User: The target is the Toprim domain of recombination protein RecR from Orientia tsutsugamushi.

Target sequence: STIAVVESVADLWALERSKVFKGWYHVLGKTLSAVSGNDAVNSLKLPKLLNRIREYKVQEIILATNSTIDGQMTAFFVIDYLKDENLKISKLASGIP

Starting nanobody: EVQLVESGGRLVRTGGSLRLSCAASGLTSSINFISWFRQAPGKEREVVADIVREVGVTWHADFVKGRFTISRDNAKNTVYLQMNSLKPEDTAVYYCARLKSFFDKSIAHWGQGTQVTVSS

Computed backbone of the complex, before any changes:
């Protein structure tokens, strides 16, 4: 199974409308630039994502953050958090239209 | 063992272009953060650009944005730095590095470096 990581619910609906993705979503709700202090892991709900990955034996994560600087840095953070999991991680080439 | 070998550094004129290569071998991790750093004479090393080799997510420092582009060719196990619109202040030894962690910038491996000289 596959989880798409998106910044917002609007991004989720854009990907749903494309009908090319079948799988689950993790909605971050914000980017790193909007996280104050040192609580980025919890603010982006990454422990919940990791638990879901392990519980449902998710094999692939698709990073669908926006092509902005914030979106790319947020993608780096998520990848760094998951780097030791045995996952295929890929990125949408142009983000969500 | 992990080895990083840079190549492509040379003398170029202001406004010129140059592509650096970083050949990586011995990588055993499924995710590898590869970075270009540079060190000008009398200055500290500074990060120029980063890439997650397997995913293709990239980042570029503000001082090179629009001029330099990091990329990779995974079939050749090579990471590139395309440098356009070169300025004399870009003169430095350029290093390829593999990071232990992206955010603390701790380095697992350094390459030997390749000299870039930009003349007036």
């Amino acid at each position: 199974s596959t989880i798409a990581v998106v910044e917002s619910v609007a991004d989720l609906w854009a990907l749903e409308r494309s009908k090319v993705f079948k799988g689950w979503y993790h909605v971050l709700g914000k980017t790193l630039s909007a996280v104050s202090g040192n609580d980025a892991v919890n603010s982006l709900k990454l422990p919940k994502l990791l638990n879901r990955i392990r519980e449902y034996k998710v094999q692939e994560i698709i990073l669908a953050t926006n092509s902005t600087i914030d979106g790319q840095m947020t993608a780096f953070f998520v990848i760094d958090y998951l780097k030791d999991e045995n996952l295929k991680i890929s990125k949408l080439a142009s983000g969500i239209p | 063992e992990v080895q990083l070998v840079e190549s492509g550094g040379r003398l170029v004129r202001t406004g010129g272009s140059l592509r650096l290569s970083c050949a990586a071998s011995g990588l055993t991790s499924s995710i590898n953060f590869i970075s270009w750093f540079r060190q000008a004479p009398g200055k500290e090393r500074e990060v120029v650009a980063d890439i997650v080799r397997e995913v293709g997510v990239t980042w570029h420092a503000d001082f090179v944005k629009g001029r330099f582009t990091i990329s990779r060719d995974n079939a050749k196990n090579t990471v590139y730095l395309q440098m356009n619109s070169l300025k004399p202040e870009d003169t430095a030894v350029y290093y390829c590095a593999r990071l232990k962690s992206f955010f603390d910038k701790s380095i697992a491996h350094w390459g030997q470096g390749t000299q870039v000289t930009v003349s007036s």

How does this binder sit?

Expert: All structures here are predictions, and each outcome is computed from them, not measured. Residues are numbered sequentially along each chain, not by an antibody scheme.

The binder lies across a target helix, with its Phe33, Asp50, Val52, Val57, Trp59 and Phe102 gathered around target Phe76. In CDR1, Ile31 rests against target Lys83. In CDR2, Val55 reaches target Ile89 and Lys91 on a neighbouring strand. In CDR3, Ser101 hydrogen-bonds to target Asp80, and Phe103 meets target Leu32 and Phe77. Each candidate is compared with the parent sequence, the best design so far.

User: What happens with lysine in place of Ser30 and serine in place of Asp50?

Expert: This candidate is expected to be a stronger binder and becomes the parent sequence. Ser30 only grazes target Lys83 and Glu85, whereas the longer Lys30 hydrogen-bonds to target Asn86. Ser50 lies against target Phe76 as the aspartate does, perhaps sparing the cost of burying a charge beside that ring. Either edit could be responsible.

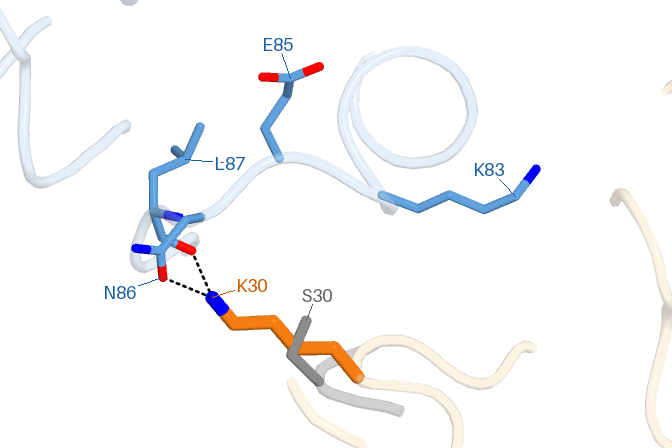
Lysine in place of Ser30 near target Lys83, Glu85 and Asn86, with the old side chain gray, the new one orange and target residues blue. Dashes in these pictures mark polar contacts in a single prediction; the text goes by what most predictions agree on, which may be fewer bonds.

User: And valine in place of Ile31, with tyrosine in place of Phe102?

Expert: By the model, it is less likely to bind. Valine still meets target Lys83, tyrosine still meets target Met73 and Phe76, and the backbone of binder Lys100 even gains a hydrogen bond to target Lys83. The contacts don't explain the decline.

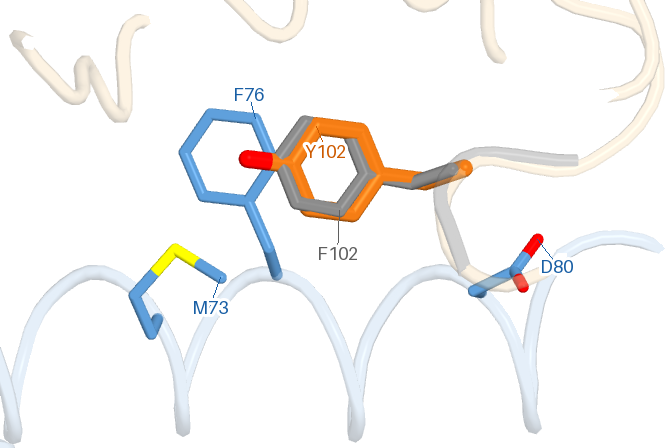
Tyrosine in place of Phe102, with target Met73, Phe76 and Asp80.

User: What about valine in place of Ile31, tyrosine in place of Phe33 and alanine in place of Gly56?

Expert: A far weaker binder is expected. In the parent sequence, Ile31 touches target Lys83, Phe33 covers target Phe76, Ile79 and Asp80, and the Gly56 backbone hydrogen-bonds to target Lys91. The candidate cannot be placed reliably, so no single edit can be blamed.

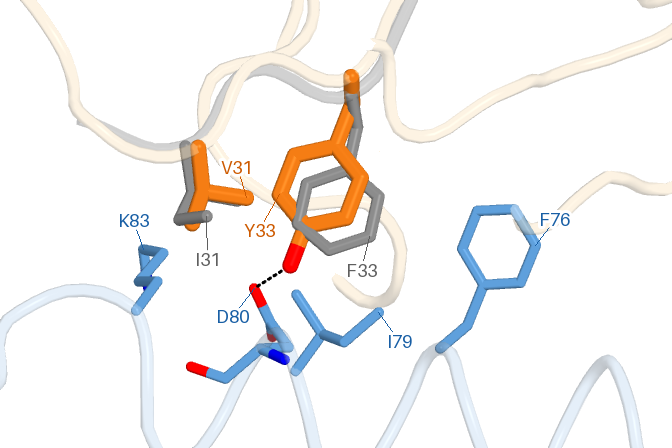
Tyrosine in place of Phe33 and valine in place of Ile31, with target Phe76, Asp80 and Lys83.

User: Phenylalanine in place of Val52, glutamate in place of Val57 and tyrosine in place of Lys100?

Expert: The model finds this far less likely to bind, with no dependable pose. Both original valines sit against target Phe76 and Ile79, while Lys100 only brushes target Lys83. Extra bulk and a charge may suit that hydrophobic patch poorly.

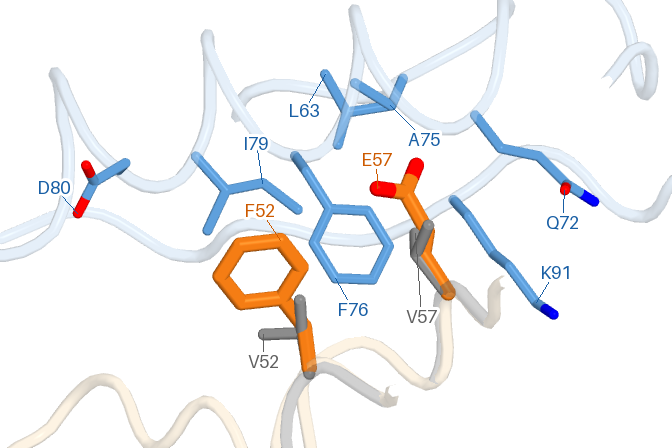
Glutamate in place of Val57 and phenylalanine in place of Val52, overlaid on the parent's pose near target Phe76, Ile79 and Lys91.

User: How about valine in place of Ile31, arginine in place of Phe33 and tyrosine in place of Ile51?

Expert: It is expected to be a much weaker binder, and its placement is uncertain. Arginine would bring a flexible, charged chain where a ring meets target Phe76 and Ile79. That is a plausible cost, though the edits at Ile31, beside target Lys83, and Ile51, which skims target Phe76, may contribute.

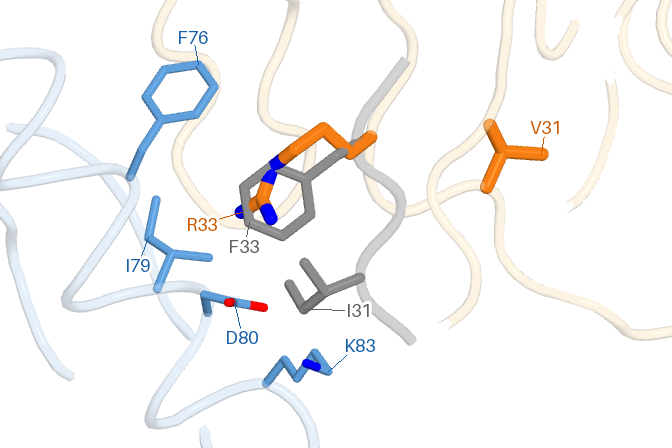
Arginine in place of Phe33 and valine in place of Ile31, overlaid on the parent's pose near target Phe76, Ile79 and Lys83.

User: Take leucine in place of Phe33, tyrosine in place of Phe102 and methionine in place of Phe103.

Expert: Binding becomes far less likely, by the model, and no clear pose emerges. The original phenylalanines all touch target Phe76, with Phe103 also spanning target Leu32, Met73 and Phe77. Leucine and methionine are still hydrophobic, so ring shape may matter too.

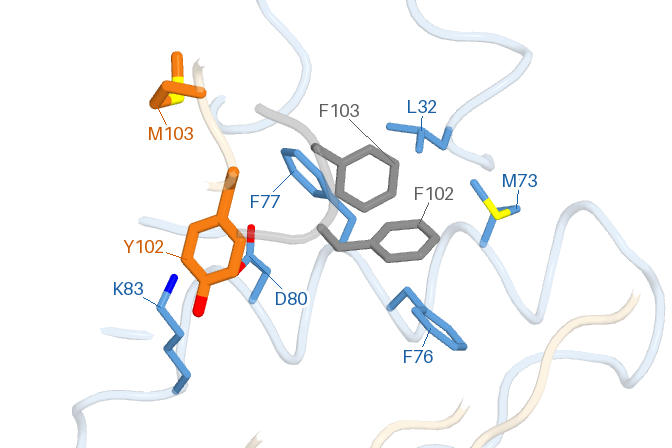
Tyrosine in place of Phe102 and methionine in place of Phe103, overlaid on the parent's pose near target Met73, Phe76 and Phe77.

User: Histidine in place of Phe33 and methionine in place of Ser50?

Expert: The prediction is a much weaker binder, without a trustworthy pose. Both positions border target Phe76 in the parent sequence. Histidine offers a smaller, more polar ring, and methionine may crowd the space serine occupies.

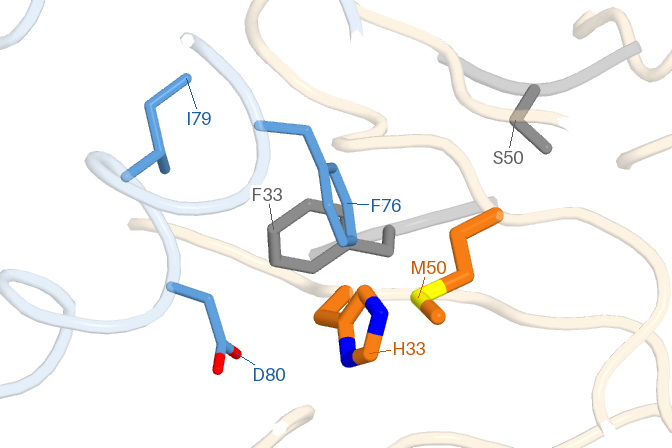
Histidine in place of Phe33 and methionine in place of Ser50, with target Phe76, Ile79 and Asp80.

User: What of glycine in place of Ser50, aspartate in place of Ser101 and glutamate in place of Phe102?

Expert: This is far less likely to bind, by the model, which cannot settle its position. Ser101 normally hydrogen-bonds to target Asp80, so new acids nearby could be repelled. The edits also remove the serine side chain and aromatic ring that lean on target Phe76.

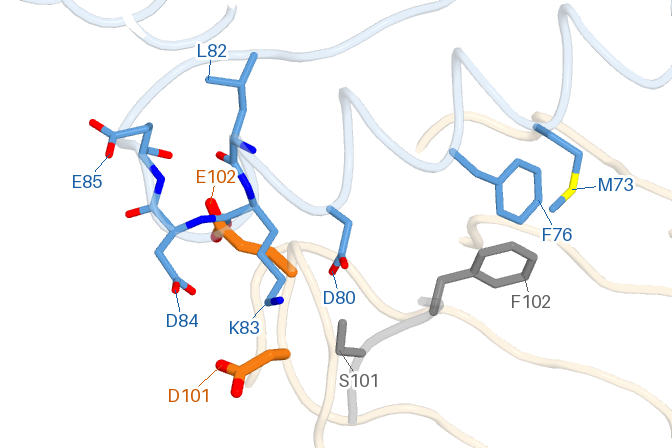
Glutamate in place of Phe102 and aspartate in place of Ser101, overlaid on the parent's pose near target Phe76 and Asp80.

User: And glutamate in place of Ile31, with tryptophan in place of Ser101?

Expert: Expect a far weaker binder. Glutamate might in principle pair with target Lys83, which Ile31 touches, but no reliable pose supports that. Tryptophan is probably too bulky to reproduce serine's hydrogen bond to target Asp80.

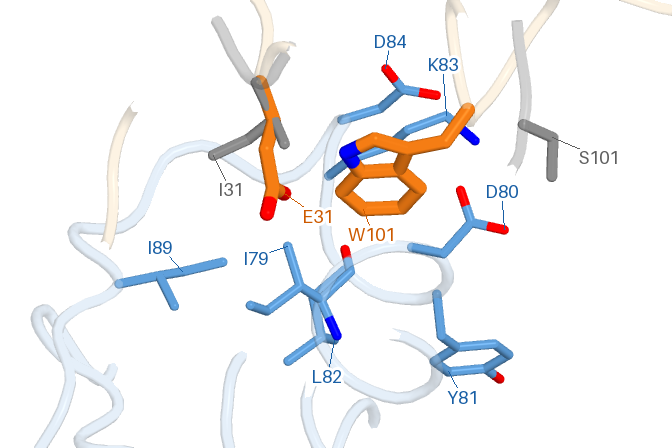
Tryptophan in place of Ser101 and glutamate in place of Ile31, overlaid on the parent's pose near target Asp80 and Lys83.

User: Glycine in place of Phe103 and threonine in place of Ser106?

Expert: The model makes this less likely to bind. The ring's contacts with target Leu32, Met73, Phe76 and Phe77 disappear. Target Asp80 gains a hydrogen bond from the Gly103 backbone and contact with binder Phe102, apparently too little to compensate. Position 106 has no consistent contact either way.

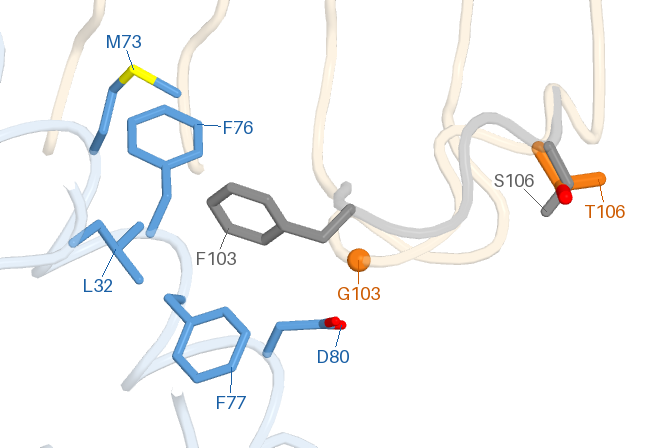
Glycine in place of Phe103 and threonine in place of Ser106, with target Leu32, Phe77 and Asp80.

User: What about serine in place of Gly56, aspartate in place of Phe102 and serine in place of Phe103?

Expert: A much weaker binder is predicted, with no credible pose. Small polar residues probably cannot cover target Met73 and Phe76 as the rings do. Whether position 56 keeps its backbone hydrogen bond to target Lys91 is unknown.

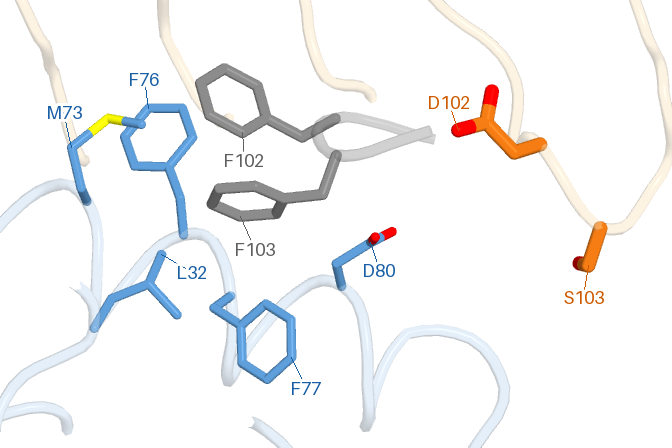
Serine in place of Phe103 and aspartate in place of Phe102, overlaid on the parent's pose near target Met73, Phe76 and Phe77.

User: Serine in place of Lys30, isoleucine in place of Val57 and phenylalanine in place of Lys100?

Expert: It is about as likely to bind, by the model, so the parent sequence stays. Position 30 loses its hydrogen bond to target Asn86. Ile57 trades target Ile79 for Leu63 and Ala75, while binder Ile31 picks up Ile79 and binder Lys65 meets target Ile69. Position 100 still just grazes target Lys83. Gains and losses may cancel.

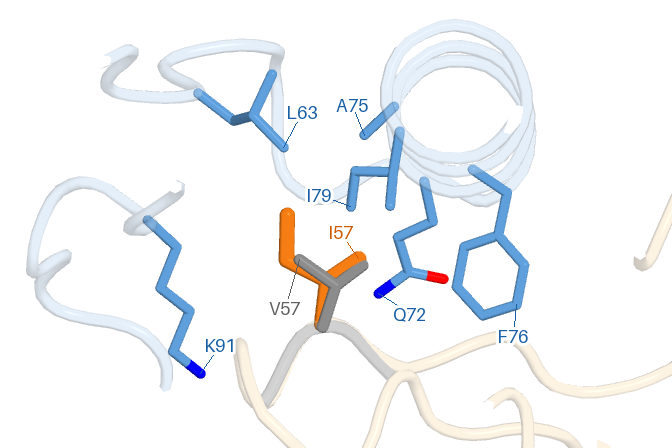
Isoleucine in place of Val57, with target Leu63, Ala75, Phe76 and Lys91.

User: How does tyrosine in place of Thr58 fare with isoleucine in place of Phe102?

Expert: The pair is expected to give a weaker binder. Position 58 stays at the fringe of the interface. Ile102 keeps target Phe76 but loses Met73, suggesting that the ring's reach helps. Binder Phe103 also slips off Phe76, and binder Lys30 loses its bond to target Asn86.

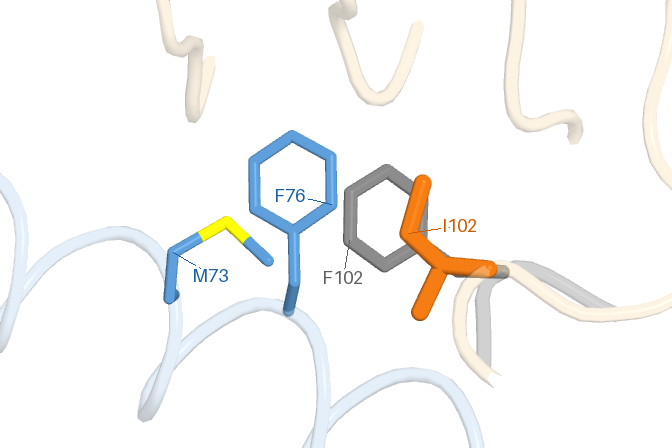
Isoleucine in place of Phe102, with target Met73 and Phe76.

User: Tyrosine in place of Gly56 and arginine in place of Ser101?

Expert: By the model, binding is less likely. The hydrogen bonds from the Gly56 backbone to target Lys91 and from Ser101 to target Asp80 both fade to glancing contacts, which may explain it. Despite their opposite charges, arginine and Asp80 form no salt bridge.

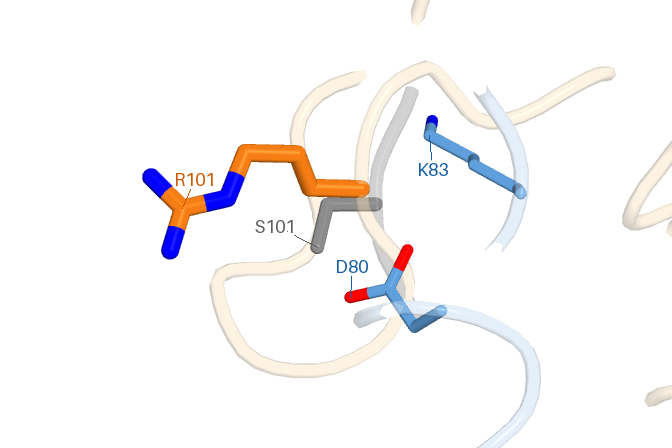
Arginine in place of Ser101, with target Asp80 and Lys83.

User: What about tyrosine in place of Phe33, leucine in place of Val57 and glutamate in place of Ile107?

Expert: This candidate is more likely to bind, by the model, and all three edits enter the parent sequence. Tyr33 keeps a ring against target Phe76 and Asp80, adding hydrogen bonds to Asp80 and the Phe76 backbone. Leu57 shifts from target Phe76 and Ile79 toward Leu63, retaining Lys91. Position 107 makes no lasting contact before or after.

Elsewhere, binder Ile31, Trp59 and Asp62 gain target Ile79, Gln72 and Ile69 respectively. Binder Val55 leaves Ile79, and Lys30 switches from target Asn86 to the Glu85 backbone. Tyrosine's hydroxyl plausibly helps, but the same edit appears in an earlier candidate predicted to be far weaker, so its companions matter.

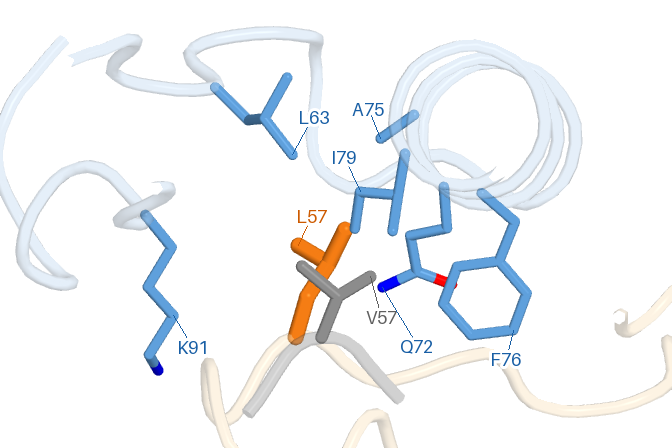
Leucine in place of Val57, with target Leu63, Phe76 and Lys91.

User: Histidine in place of Lys30 and arginine in place of Phe103?

Expert: A weaker binder is expected. Position 30 moves its hydrogen bond from the backbone of target Glu85 to that of Leu87. Arg103 merely brushes target Met73, abandoning phenylalanine's broad hydrophobic contact, probably the larger cost. Binder Tyr33 also loses its bond to the target Phe76 backbone, Ser50 leaves Phe76, and Trp59 leaves target Gln72.

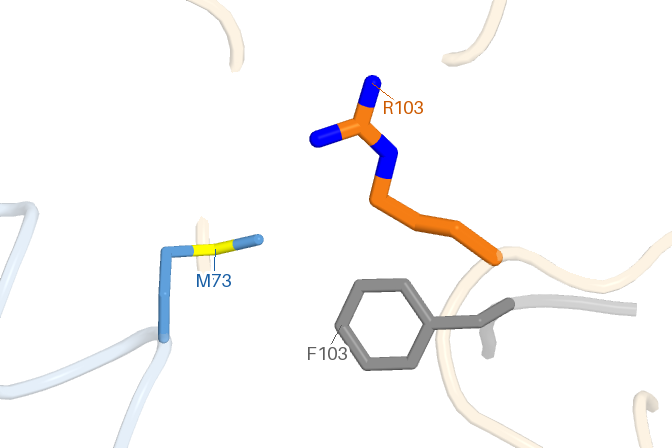
Arginine in place of Phe103 near target Met73, with the old binder overlaid on the new pose.

User: And leucine in place of Thr58, lysine in place of Ser101 and lysine in place of Phe102?

Expert: The model finds it far less likely to bind and gives no firm placement. In the parent sequence, the Thr58 backbone bonds to target Gln72, Ser101 and the Phe102 backbone bond to target Asp80, and the ring covers target Met73 and Phe76. Positive charge near Asp80 seems a poor substitute for that fit.

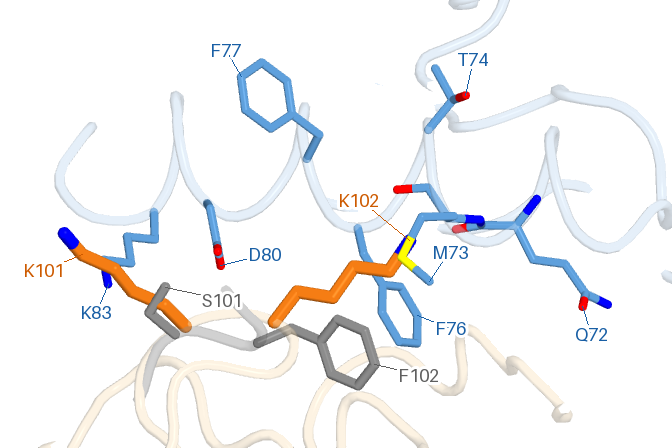
Lysine in place of both Phe102 and Ser101, overlaid on the parent's pose near target Met73, Phe76 and Asp80.

User: Leucine in place of Arg53, aspartate in place of Gly56 and arginine in place of Lys105?

Expert: It is expected to be a stronger binder, and these edits are carried forward. Gly56 only skims target Lys91 in the current parent sequence, whereas Asp56 rests against it with a backbone hydrogen bond and a salt bridge. Positions 53 and 105 have no stable contact in either form, so the charge pair is the likeliest explanation, though no candidate isolates it.

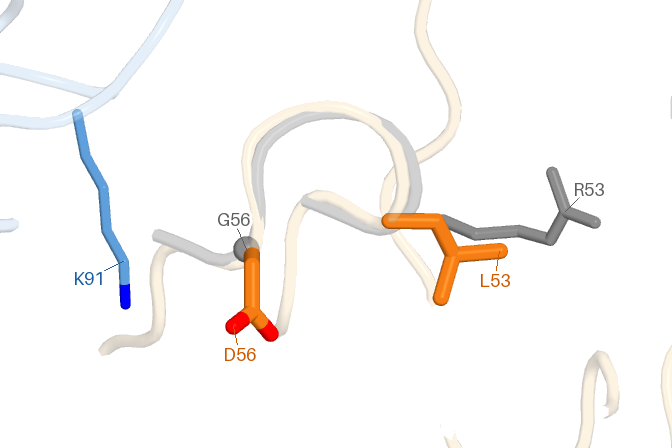
Aspartate in place of Gly56 and leucine in place of Arg53, with target Lys91.

User: Which design is best overall?

Expert: That last candidate, which has a confidently predicted interface and is expected to be a far stronger binder than the start. Its new residues are Lys30, Tyr33, Ser50, Leu53, Asp56, Leu57, Arg105 and Glu107.

Final sequence: EVQLVESGGRLVRTGGSLRLSCAASGLTSKINYISWFRQAPGKEREVVASIVLEVDLTWHADFVKGRFTISRDNAKNTVYLQMNSLKPEDTAVYYCARLKSFFDRSEAHWGQGTQVTVSS

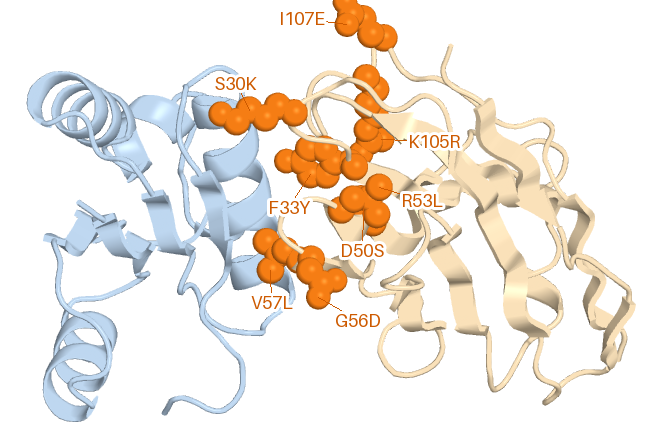
The whole final complex, with the target pale blue, the binder pale orange and side chains that differ from the start as orange spheres.

User: What does this target want from a binder?

Expert: The predictions favor aromatic and hydrophobic cover for the helix bearing target Met73, Phe76 and Ile79. The binder supplies rings through Tyr33, Trp59, Phe102 and Phe103, aliphatic chains through Ile31, Val52 and Leu57, and a small neutral residue at 50.

Around that core, they favor well-placed polar partners: Ser101 and Tyr33 for target Asp80, Asp56 for target Lys91, and possibly Lys30 for the target loop at Glu85 to Leu87, although a candidate without that lysine fares about the same.

They disfavor replacing the binder's phenylalanines at 102 and 103, putting bulk or charge at 101, and bringing charges onto the hydrophobic patch. Because every candidate combines edits, these preferences for individual positions remain inferences.